# Mutations in an antibody Fv directed at the IntB core-binding domain

The starting design was an antibody Fv modelled against the core-binding domain of the putative Escherichia coli protein IntB, where it lay across two helices and the loop between them.

Target sequence: RTFKEVAIEWHGTNKKWSEDHAHRVLKSLEDNLFAALGERNIAELKTRDLLAPIKAVEMSGRLEVAARLQQRTTAIMRYAV

Starting design: VH: EVKLHQSGAELVNPGASVKISCKAPGYYFSAYNIEWVKQRPGHGLEWIGEIQPAVGKTNYNEKFKDKATFTADTSSNTAYMQLSSLTSDDSAVYYCAKRMKSYWGQGTTVTVSS VL: DIELTQSPSSMYASLGERVTITCKASQDIDDVLNWFQQKPGKSPKTLIYHTDKLSDGVPSRFSGSGSGQDYSLIISSLEFEDMGIYYCLQFDDLPYTFGGGTKLELK

This is the structural model for those sequences.
């Protein structure tokens, strides 16, 4: 299973988010993670692979976005286990 | 704001099949669960099941597992529900909904003739 | 399957009256309960999601409360446009199930 497939499945399990929040979460994953990680086999991803795109967002000055991406990536990887 | 548009009313013979479409404009259509709901007069609302188009994940209410089949075409942002072996009990209004929140289709009336 | 028992099944109320509709689940549903309004000839409209969160565009006179198995929809001051049928839905556990509905009519 790819990172993108697992992330989308994980996104669908949240029943409590507003429509606007659900959209913003999905857009943030697409904008910041899927180019680097989306087609990767999730079982083969290492910690440094996951952190690389998050650090790129952090280095661009978007610190709150980076913090949220790390939180969501952790949740996605936990869901995958 | 994304609104769901369903295919038009159907008048069909017993034993036939019908396929209802649910089109949702929007970039992320395939990532969201599309829910299907049945409404008959006097019977309220019944959840039929759901599909998440991007991953093909489906969940069916056991009551409808032999009646309904969900498919989707991600290139056209359209979800489908096929109802098979129609009987008069299948005469109803059928709705699609996105995540059961604020986005419902307008409904598709299916009438199974005598 | 989780049963949702709505009360009352129908009621009459006057303009300006405070209206309470209840929904009791057969088991704990972890606050994953939505409320819908359906007017004659129209699709359902989501009023409340996750027990007490107002959907966009829904007037603030609507509110929800509850936990565990016991949930309520409250209309603080009834308006003419609030006539219709109200449904609760548990969205916690498969199969998802609706309450039987509450028909709200003006006196």
């Amino acid at each position: 299973r790819t990172f993108k497939e697992v992330a989308i499945e994980w996104h669908g399990t949240n029943k409590k988010w507003s429509e606007d929040h659900a959209h913003r979460v999905l857009k943030s994953l697409e904008d910041n993670l899927f180019a680097a990680l989306g087609e990767r086999n999730i079982a083969e991803l290492k910690t440094r692979d996951l952190l690389a795109p998050i650090k790129a967002v952090e280095m661009s000055g978007r610190l709150e976005v980076a913090a949220r991406l790390q939180q969501r990536t952790t949740a996605i990887m936990r869901y995958a286990v | 704001e994304v609104k769901l548009h369903q295919s038009g009313a159907e008048l069909v013979n017993p034993g036939a099949s019908v396929k209802i479409s649910c089109k949702a404009p929007g970039y992320y259509f395939s990532a969201y669960n599309i829910e299907w709901v049945k409404q008959r007069p006097g019977h309220g609302l019944e959840w039929i099941g759901e599909i998440q188009p991007a991953v093909g994940k489906t969940n069916y209410n056991e009551k409808f597992k032999d009646k309904a089949t969900f498919t989707a075409d991600t290139s056209s942002n359209t979800a489908y529900m096929q109802l098979s072996s129609l009987t008069s009990d299948d005469s109803a209004v059928y709705y699609c909904a996105k995540r059961m929140k604020s986005y419902w289709g307008q409904g598709t009336t299916v009438t199974v003739s005598s | 399957d989780i049963e949702l028992t709505q009360s009352p099944s129908s009621m009459y109320a006057s303009l300006g009256e405070r209206v309470t509709i209840t929904c009791k689940a057969s088991q704990d549903i972890d606050d994953v309960l939505n409320w819908f309004q359906q007017k004659p000839g129209k699709s359902p409209k989501t009023l409340i999601y996750h027990t007490d969160k107002l959907s966009d565009g829904v007037p603030s006179r609507f509110s929800g409360s509850g936990s565990g198995q016991d949930y309520s929809l409250i209309i603080s001051s009834l308006e003419f446009e609030d006539m219709g049928i109200y449904y609760c839905l548990q969205f916690d556990d498969l199969p998802y199930t609706f309450g039987g509905g509450t028909k709200l009519e003006l006196k």

Residues are numbered sequentially along each chain, without an antibody numbering scheme. All structures and binding effects described here were computed, and none was measured.

Heavy-chain CDR-H2 rested on the first helix at target Glu5, Ile8 and Glu9, while CDR-H1 stretched from target His11 and Gly12 to Leu26 and Glu30 on the second. In CDR-H3, heavy-chain Lys98 and Arg99 formed salt bridges with target Glu19. The light chain covered the connecting loop at target Lys15, Lys16 and Ser18. Each candidate was made from and compared with the working design, meaning the best design up to that point.

## Heavy-chain Arg99 to Val

Mutating heavy-chain Arg99 to Val sharply decreased predicted affinity. The arginine had paired with target Glu19 and hydrogen-bonded to the backbone of target Asn14, neither of which a valine side chain can do. The candidate could not be placed reliably on the target, so its new contacts were unknown.

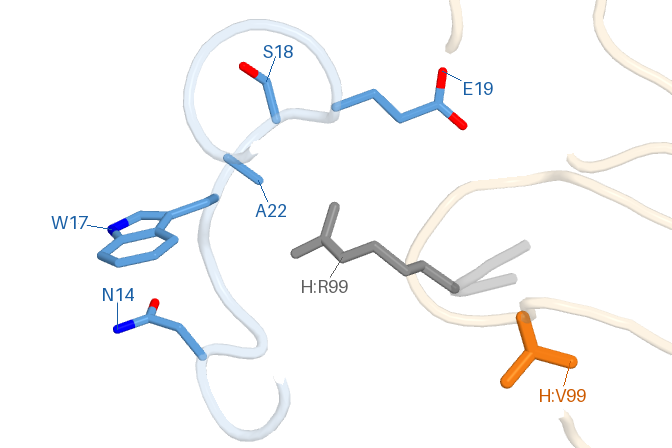
Heavy-chain Arg99 to Val, with the old side chain in gray, the new one in orange and target residues, including Asn14 and Glu19, in blue. These views use one predicted model apiece and draw its polar contacts as dashes; some don't hold up in repeat predictions, and the text doesn't count them.

## Heavy-chain Ala54 to Pro

With heavy-chain Ala54 changed to Pro, the Fv was predicted to bind far more weakly. The alanine had rested against target Ile8, and no dependable binding arrangement emerged for the mutant. Proline restricts the backbone and may have distorted CDR-H2.

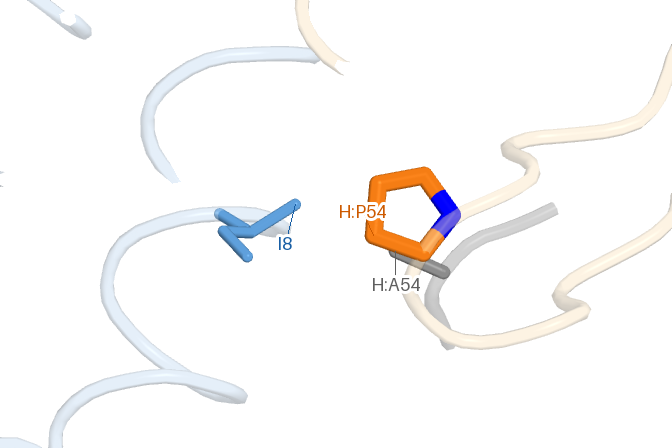
Heavy-chain Ala54 to Pro beside target Ile8.

## Light-chain Val32 to Asn

Light-chain Val32 to Asn, in CDR-L1, increased predicted affinity and entered the working design. Valine had lain against target Lys16, which asparagine only grazed. Elsewhere, heavy-chain Glu35 and Glu50 gained salt bridges to target Lys15, while those from heavy-chain Lys57 to target Glu9 and from light-chain Asp30 to target Lys16 disappeared. The benefit may therefore have been indirect, arising from better charge pairing around Lys15.

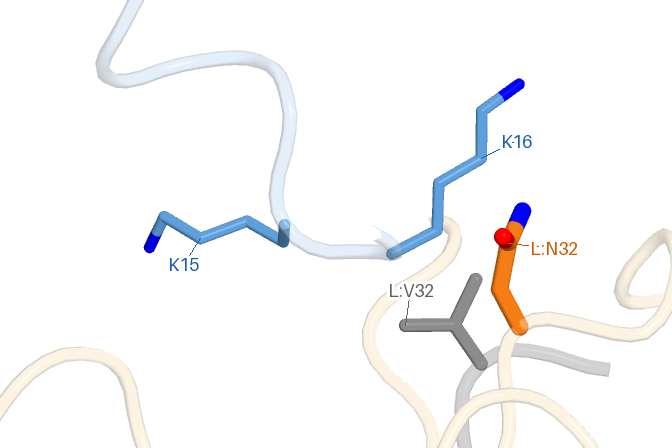
Light-chain Val32 to Asn with target Lys15 and Lys16.

## Heavy-chain Asn33 to Phe

Predicted affinity was essentially unchanged by heavy-chain Asn33 to Phe, and the candidate was set aside. This CDR-H1 position exchanged a hydrogen bond to the backbone of target Gly12 for packing against Gly12 and Lys15. Heavy-chain Ala54 and Val55 lost touch with target Ile8 and Glu9, respectively, so gains and losses may have cancelled.

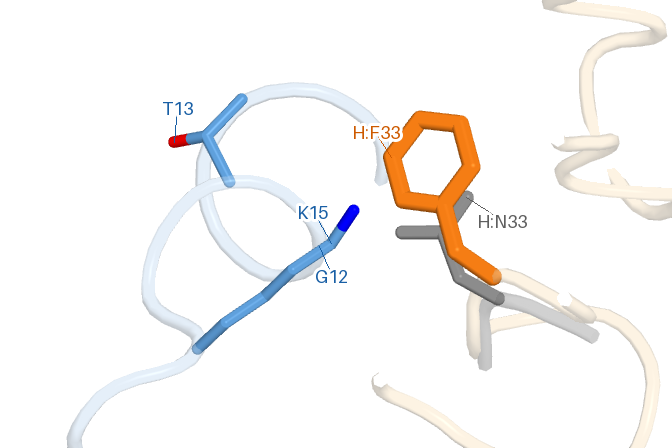
Heavy-chain Asn33 to Phe near target Gly12, Thr13 and Lys15.

## Heavy-chain Ala31 to Tyr and Gln52 to Leu, with light-chain Thr51 to Ala

A candidate combining heavy-chain Ala31 to Tyr, heavy-chain Gln52 to Leu and light-chain Thr51 to Ala was predicted to bind more tightly and became the working design. Tyr31 kept the alanine's contact with target Leu26, reached target Ile8 and hydrogen-bonded to target Lys4. Leu52 gave up the glutamine's hydrogen bond to the backbone of target Ile8 but lay against both Ile8 and Glu9. Light-chain position 51 made no persistent contact before or after. Broader nonpolar coverage of the first helix was a plausible cause, although no single mutation could be credited.

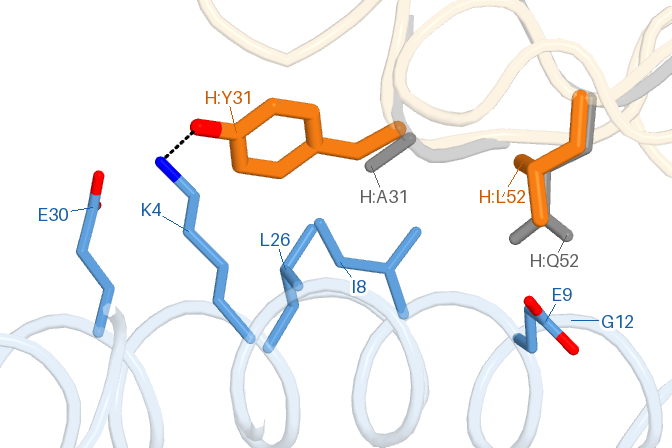
Heavy-chain Ala31 to Tyr and Gln52 to Leu among target Lys4, Ile8, Glu9 and Leu26.

## Light-chain Tyr96 to Phe

Light-chain Tyr96 to Phe left predicted affinity about level and was not retained. In CDR-L3, the tyrosine had hydrogen-bonded to target Lys15, whereas phenylalanine simply packed against it. The hydroxyl thus appeared dispensable while the ring remained.

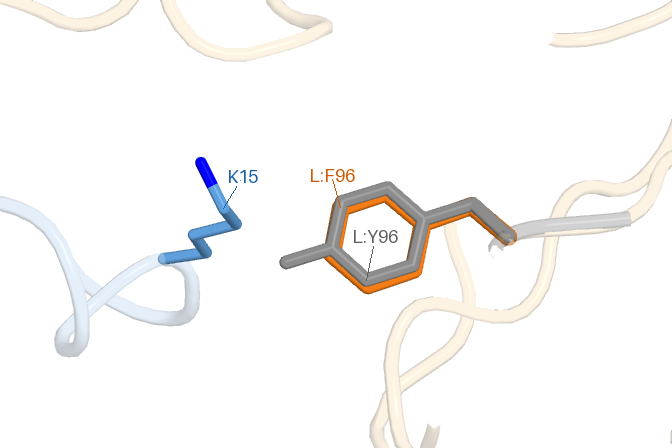
Light-chain Tyr96 to Phe next to target Lys15.

## Heavy-chain Tyr28 to Lys, Tyr32 to Leu and Lys57 to Tyr

Together, heavy-chain Tyr28 to Lys, Tyr32 to Leu and Lys57 to Tyr greatly decreased predicted affinity. Tyr28 had covered target His23, Leu26 and Glu30, and Tyr32 had covered target His11 and Leu26, but neither replacement held a lasting contact. Heavy-chain Tyr27 also let go of target Glu30. Tyr57 kept the lysine's contact with target Glu9 and added Thr13. The loss of aromatic packing in CDR-H1 seemed the likeliest cause, though the mutations were not separated.

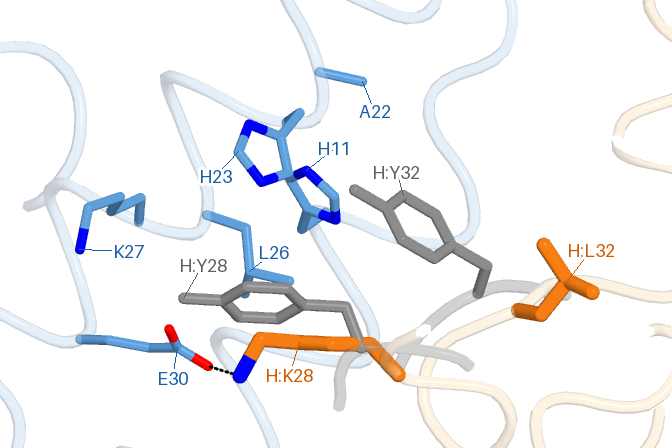
Heavy-chain Tyr28 to Lys and Tyr32 to Leu facing target His11, His23, Leu26 and Glu30.

## Heavy-chain Leu52 to Phe

Changing heavy-chain Leu52 to Phe gave a candidate predicted to bind much more weakly. The ring lay on target Gly12 instead of Ile8 and Glu9. Heavy-chain Asn33 and Arg99 also lost hydrogen bonds to the target backbone at Gly12 and Trp17, respectively. Phenylalanine was probably too bulky for the space that leucine had filled.

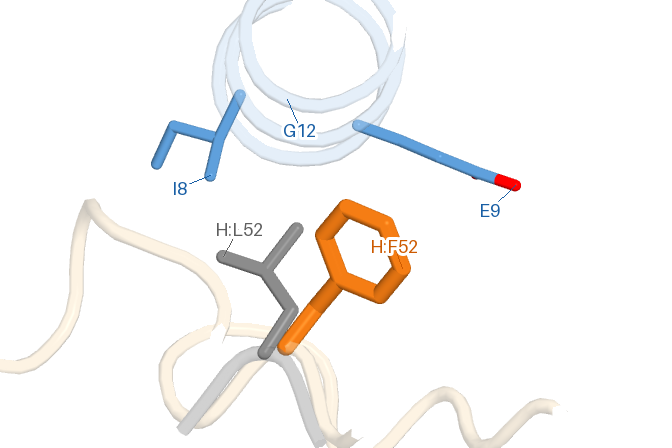
Heavy-chain Leu52 to Phe with target Ile8, Glu9 and Gly12.

## Heavy-chain Tyr32 to Trp

When heavy-chain Tyr32 was changed to Trp, predicted affinity decreased. Tryptophan stayed against target His11 but met Ala22 and His23 in place of Leu26, and heavy-chain Val55 lost contact with target Ile8. The larger ring apparently cost useful packing on these hydrophobic target side chains.

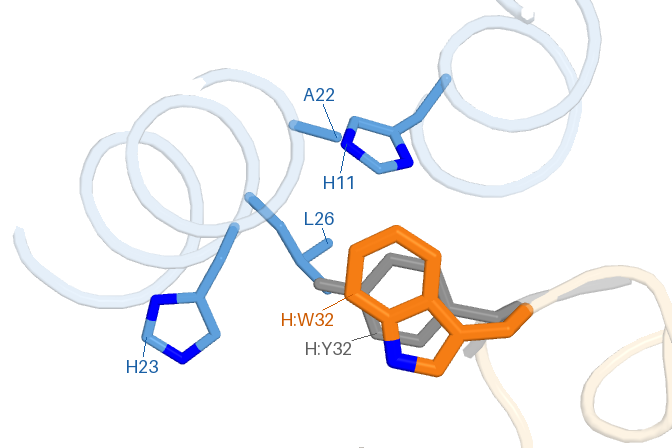
Heavy-chain Tyr32 to Trp among target His11, Ala22, His23 and Leu26.

## Heavy-chain Val55 to Thr

Heavy-chain Val55 to Thr made little difference to predicted affinity, so valine stayed. Threonine kept the contact with target Glu5 and traded Ile8 for packing and a hydrogen bond at Glu9. Heavy-chain Asn33 meanwhile lost its hold on target Gly12 and Lys15, which may have offset the new polar contact.

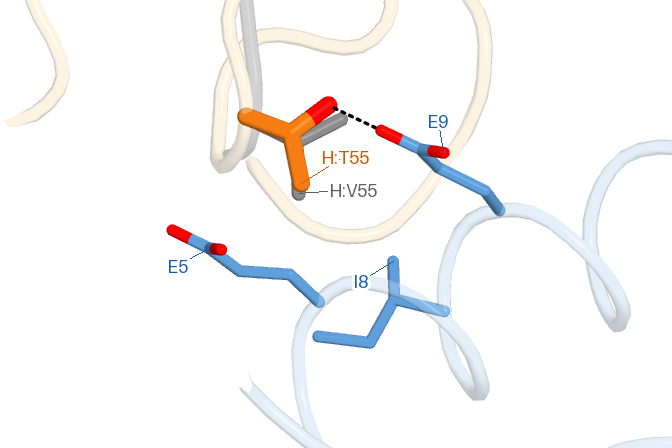
Heavy-chain Val55 to Thr beside target Glu5, Ile8 and Glu9.

## Heavy-chain Asn33 to Phe

Introduced into the current working design, heavy-chain Asn33 to Phe increased predicted affinity and was carried forward. As before, the ring packed against target Gly12 and Lys15 at the expense of a backbone hydrogen bond. Heavy-chain Tyr31 also lost its bond to target Lys4. The ring's contacts did not explain why a formerly neutral mutation now helped. The intervening mutations, which included heavy-chain Tyr31 and Leu52, may have given it a more suitable setting.

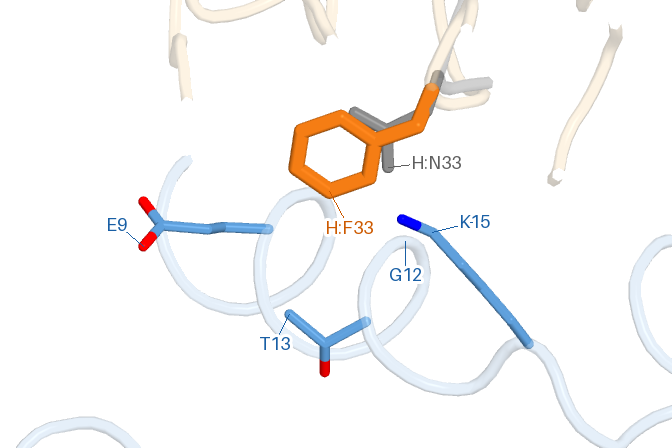
Heavy-chain Asn33 to Phe with target Glu9, Gly12, Thr13 and Lys15.

## Heavy-chain Tyr27 to Glu, Lys98 to His and Arg99 to Leu

The candidate bearing heavy-chain Tyr27 to Glu, Lys98 to His and Arg99 to Leu was predicted to bind far more weakly. Glu27 lost the tyrosine's hydrogen bond to target Glu30. His98 and Leu99 gave up the salt bridges to target Glu19, and the leucine merely brushed target Lys15. Heavy-chain Lys101 paired with Glu19 instead, without rescuing the design. The result echoed the earlier loss of Arg99, but any of these mutations could have contributed.

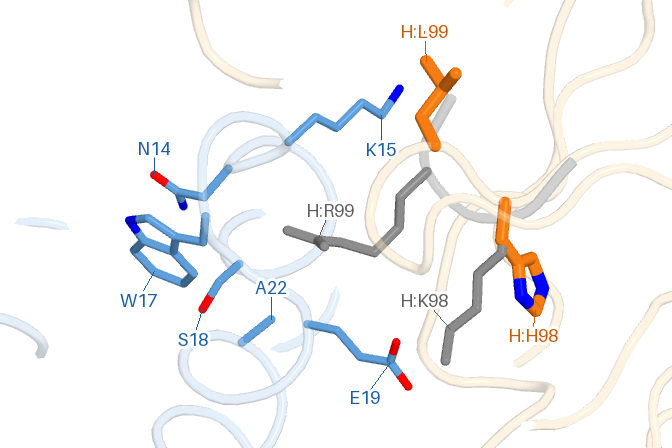
Heavy-chain Arg99 to Leu and Lys98 to His near target Asn14, Lys15, Trp17 and Glu19.

## Heavy-chain Phe33 to Gln, Val55 to Thr and Lys101 to Phe

Combining heavy-chain Phe33 to Gln, Val55 to Thr and Lys101 to Phe decreased predicted affinity. Gln33 hydrogen-bonded to the backbone of target Gly12 but no longer covered Lys15, Thr55 moved from target Ile8 to Glu9, and Phe101 lacked the lysine's bond to the backbone of target Lys15. The salt bridges from heavy-chain Glu35 and Glu50 also vanished. A general loosening around Lys15 could account for the combined effect.

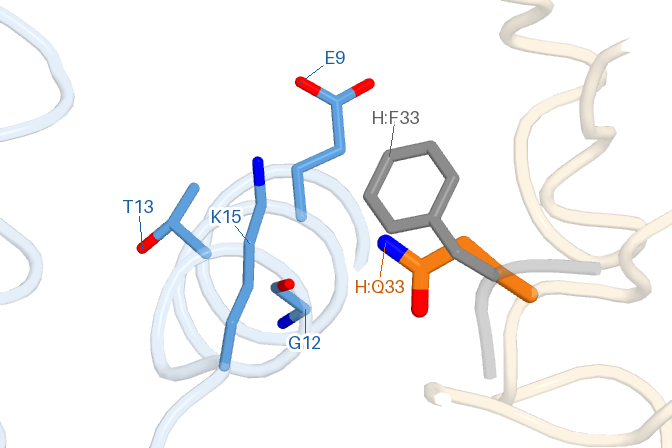
Heavy-chain Phe33 to Gln near target Glu9, Gly12, Thr13 and Lys15.

## Heavy-chain Tyr31 to Phe

With heavy-chain Tyr31 changed to Phe, the Fv was predicted to bind about as tightly as before, and tyrosine was kept. Both rings rested on target Ile8 and Leu26, suggesting that the hydroxyl added little.

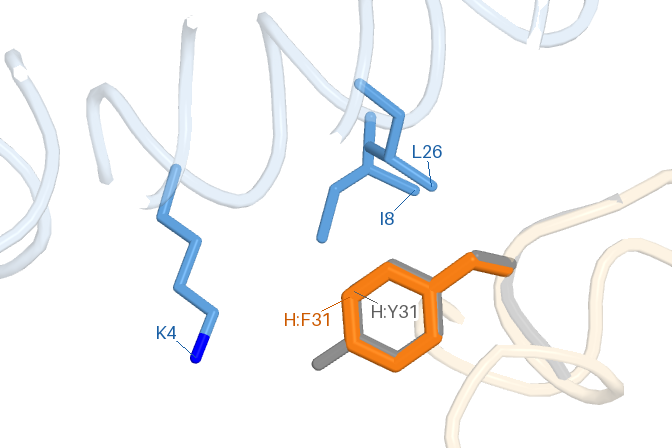
Heavy-chain Tyr31 to Phe with target Lys4, Ile8 and Leu26.

## Heavy-chain Glu50 to Tyr

Heavy-chain Glu50 to Tyr, in CDR-H2, caused a large decrease in predicted affinity. The salt bridge to target Lys15 was lost, the tyrosine found no stable partner on the target, and light-chain Tyr96 lost its hydrogen bond to the same lysine. Both the missing charge and the added bulk may have disrupted this site.

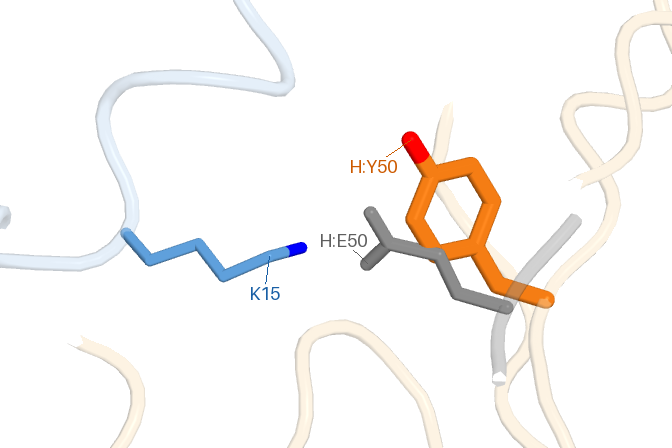
Heavy-chain Glu50 to Tyr beside target Lys15.

## Heavy-chain Glu35 to Tyr

After heavy-chain Glu35 to Tyr, in CDR-H1, the design was predicted to bind more weakly. A hydrogen bond replaced the salt bridge to target Lys15, which also lost contacts with heavy-chain Phe33, heavy-chain Lys101 and light-chain Tyr96. Retaining a polar link may explain why the penalty was milder than at heavy-chain position 50.

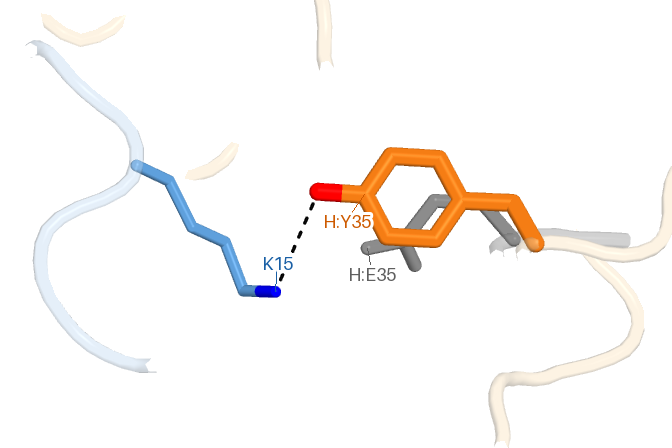
Heavy-chain Glu35 to Tyr next to target Lys15.

## Heavy-chain Tyr31 to Met

Heavy-chain Tyr31 to Met had no appreciable effect on predicted affinity and was not adopted. Methionine spanned target Ile8 and Leu26 as tyrosine had, implying that nonpolar reach mattered more here than an aromatic ring.

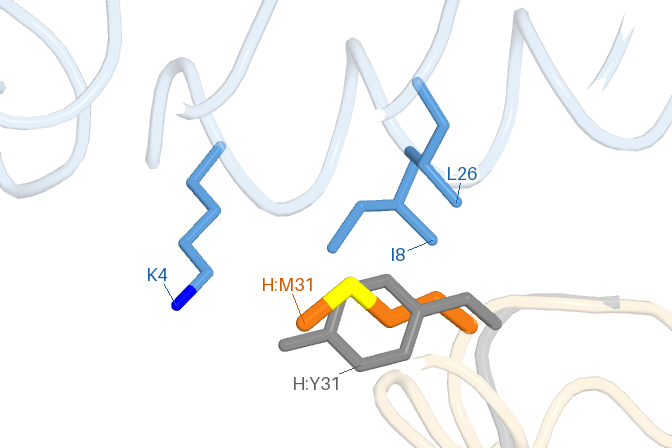
Heavy-chain Tyr31 to Met near target Lys4, Ile8 and Leu26.

## The final design and the preferences of the target

The best design carried heavy-chain Ala31 to Tyr, Asn33 to Phe and Gln52 to Leu, together with light-chain Val32 to Asn and Thr51 to Ala. It was predicted to bind far more tightly than the starting design, and its interface was modelled with confidence.

Final design: VH: EVKLHQSGAELVNPGASVKISCKAPGYYFSYYFIEWVKQRPGHGLEWIGEILPAVGKTNYNEKFKDKATFTADTSSNTAYMQLSSLTSDDSAVYYCAKRMKSYWGQGTTVTVSS VL: DIELTQSPSSMYASLGERVTITCKASQDIDDNLNWFQQKPGKSPKTLIYHADKLSDGVPSRFSGSGSGQDYSLIISSLEFEDMGIYYCLQFDDLPYTFGGGTKLELK

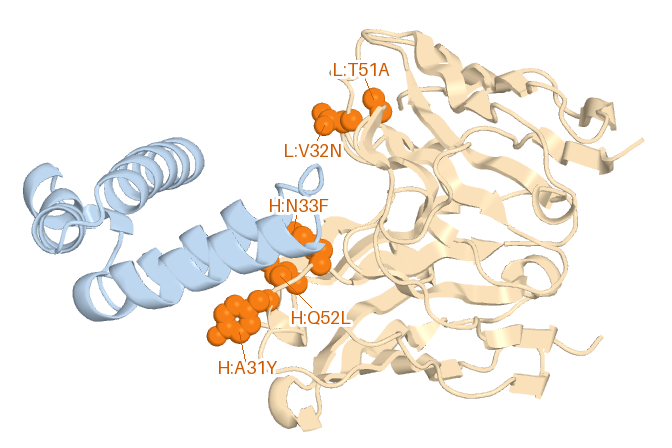
The whole final complex, with the target in pale blue, the Fv in pale orange and the side chains that differ from the start as orange spheres.

The predictions favored complementary charges at and beside the target's loop. Target Lys15 was best served by acidic side chains at heavy-chain positions 35 and 50, with rings around it from heavy-chain Phe33, light-chain Phe91 and either Tyr or Phe at light-chain position 96. Its salt bridges appeared when light-chain position 32 became Asn. Target Glu19 was matched by basic heavy-chain Lys98 and Arg99, with the clearest evidence for the arginine, which also bonded to the loop's backbone.

Along the helices, the predictions favored well-sized, largely nonpolar side chains over target Ile8 and Leu26. On the heavy chain, this meant Tyr at positions 28 and 32, Tyr, Phe or Met at 31, and Leu at 52, while 55 accepted Val or Thr. They disfavored removing the charged partners of target Lys15 and Glu19, as well as the combinations that replaced heavy-chain Tyr27, Tyr28 or Tyr32. The other heavy-chain changes to avoid were proline at position 54 and the bulkier Trp at 32 or Phe at 52.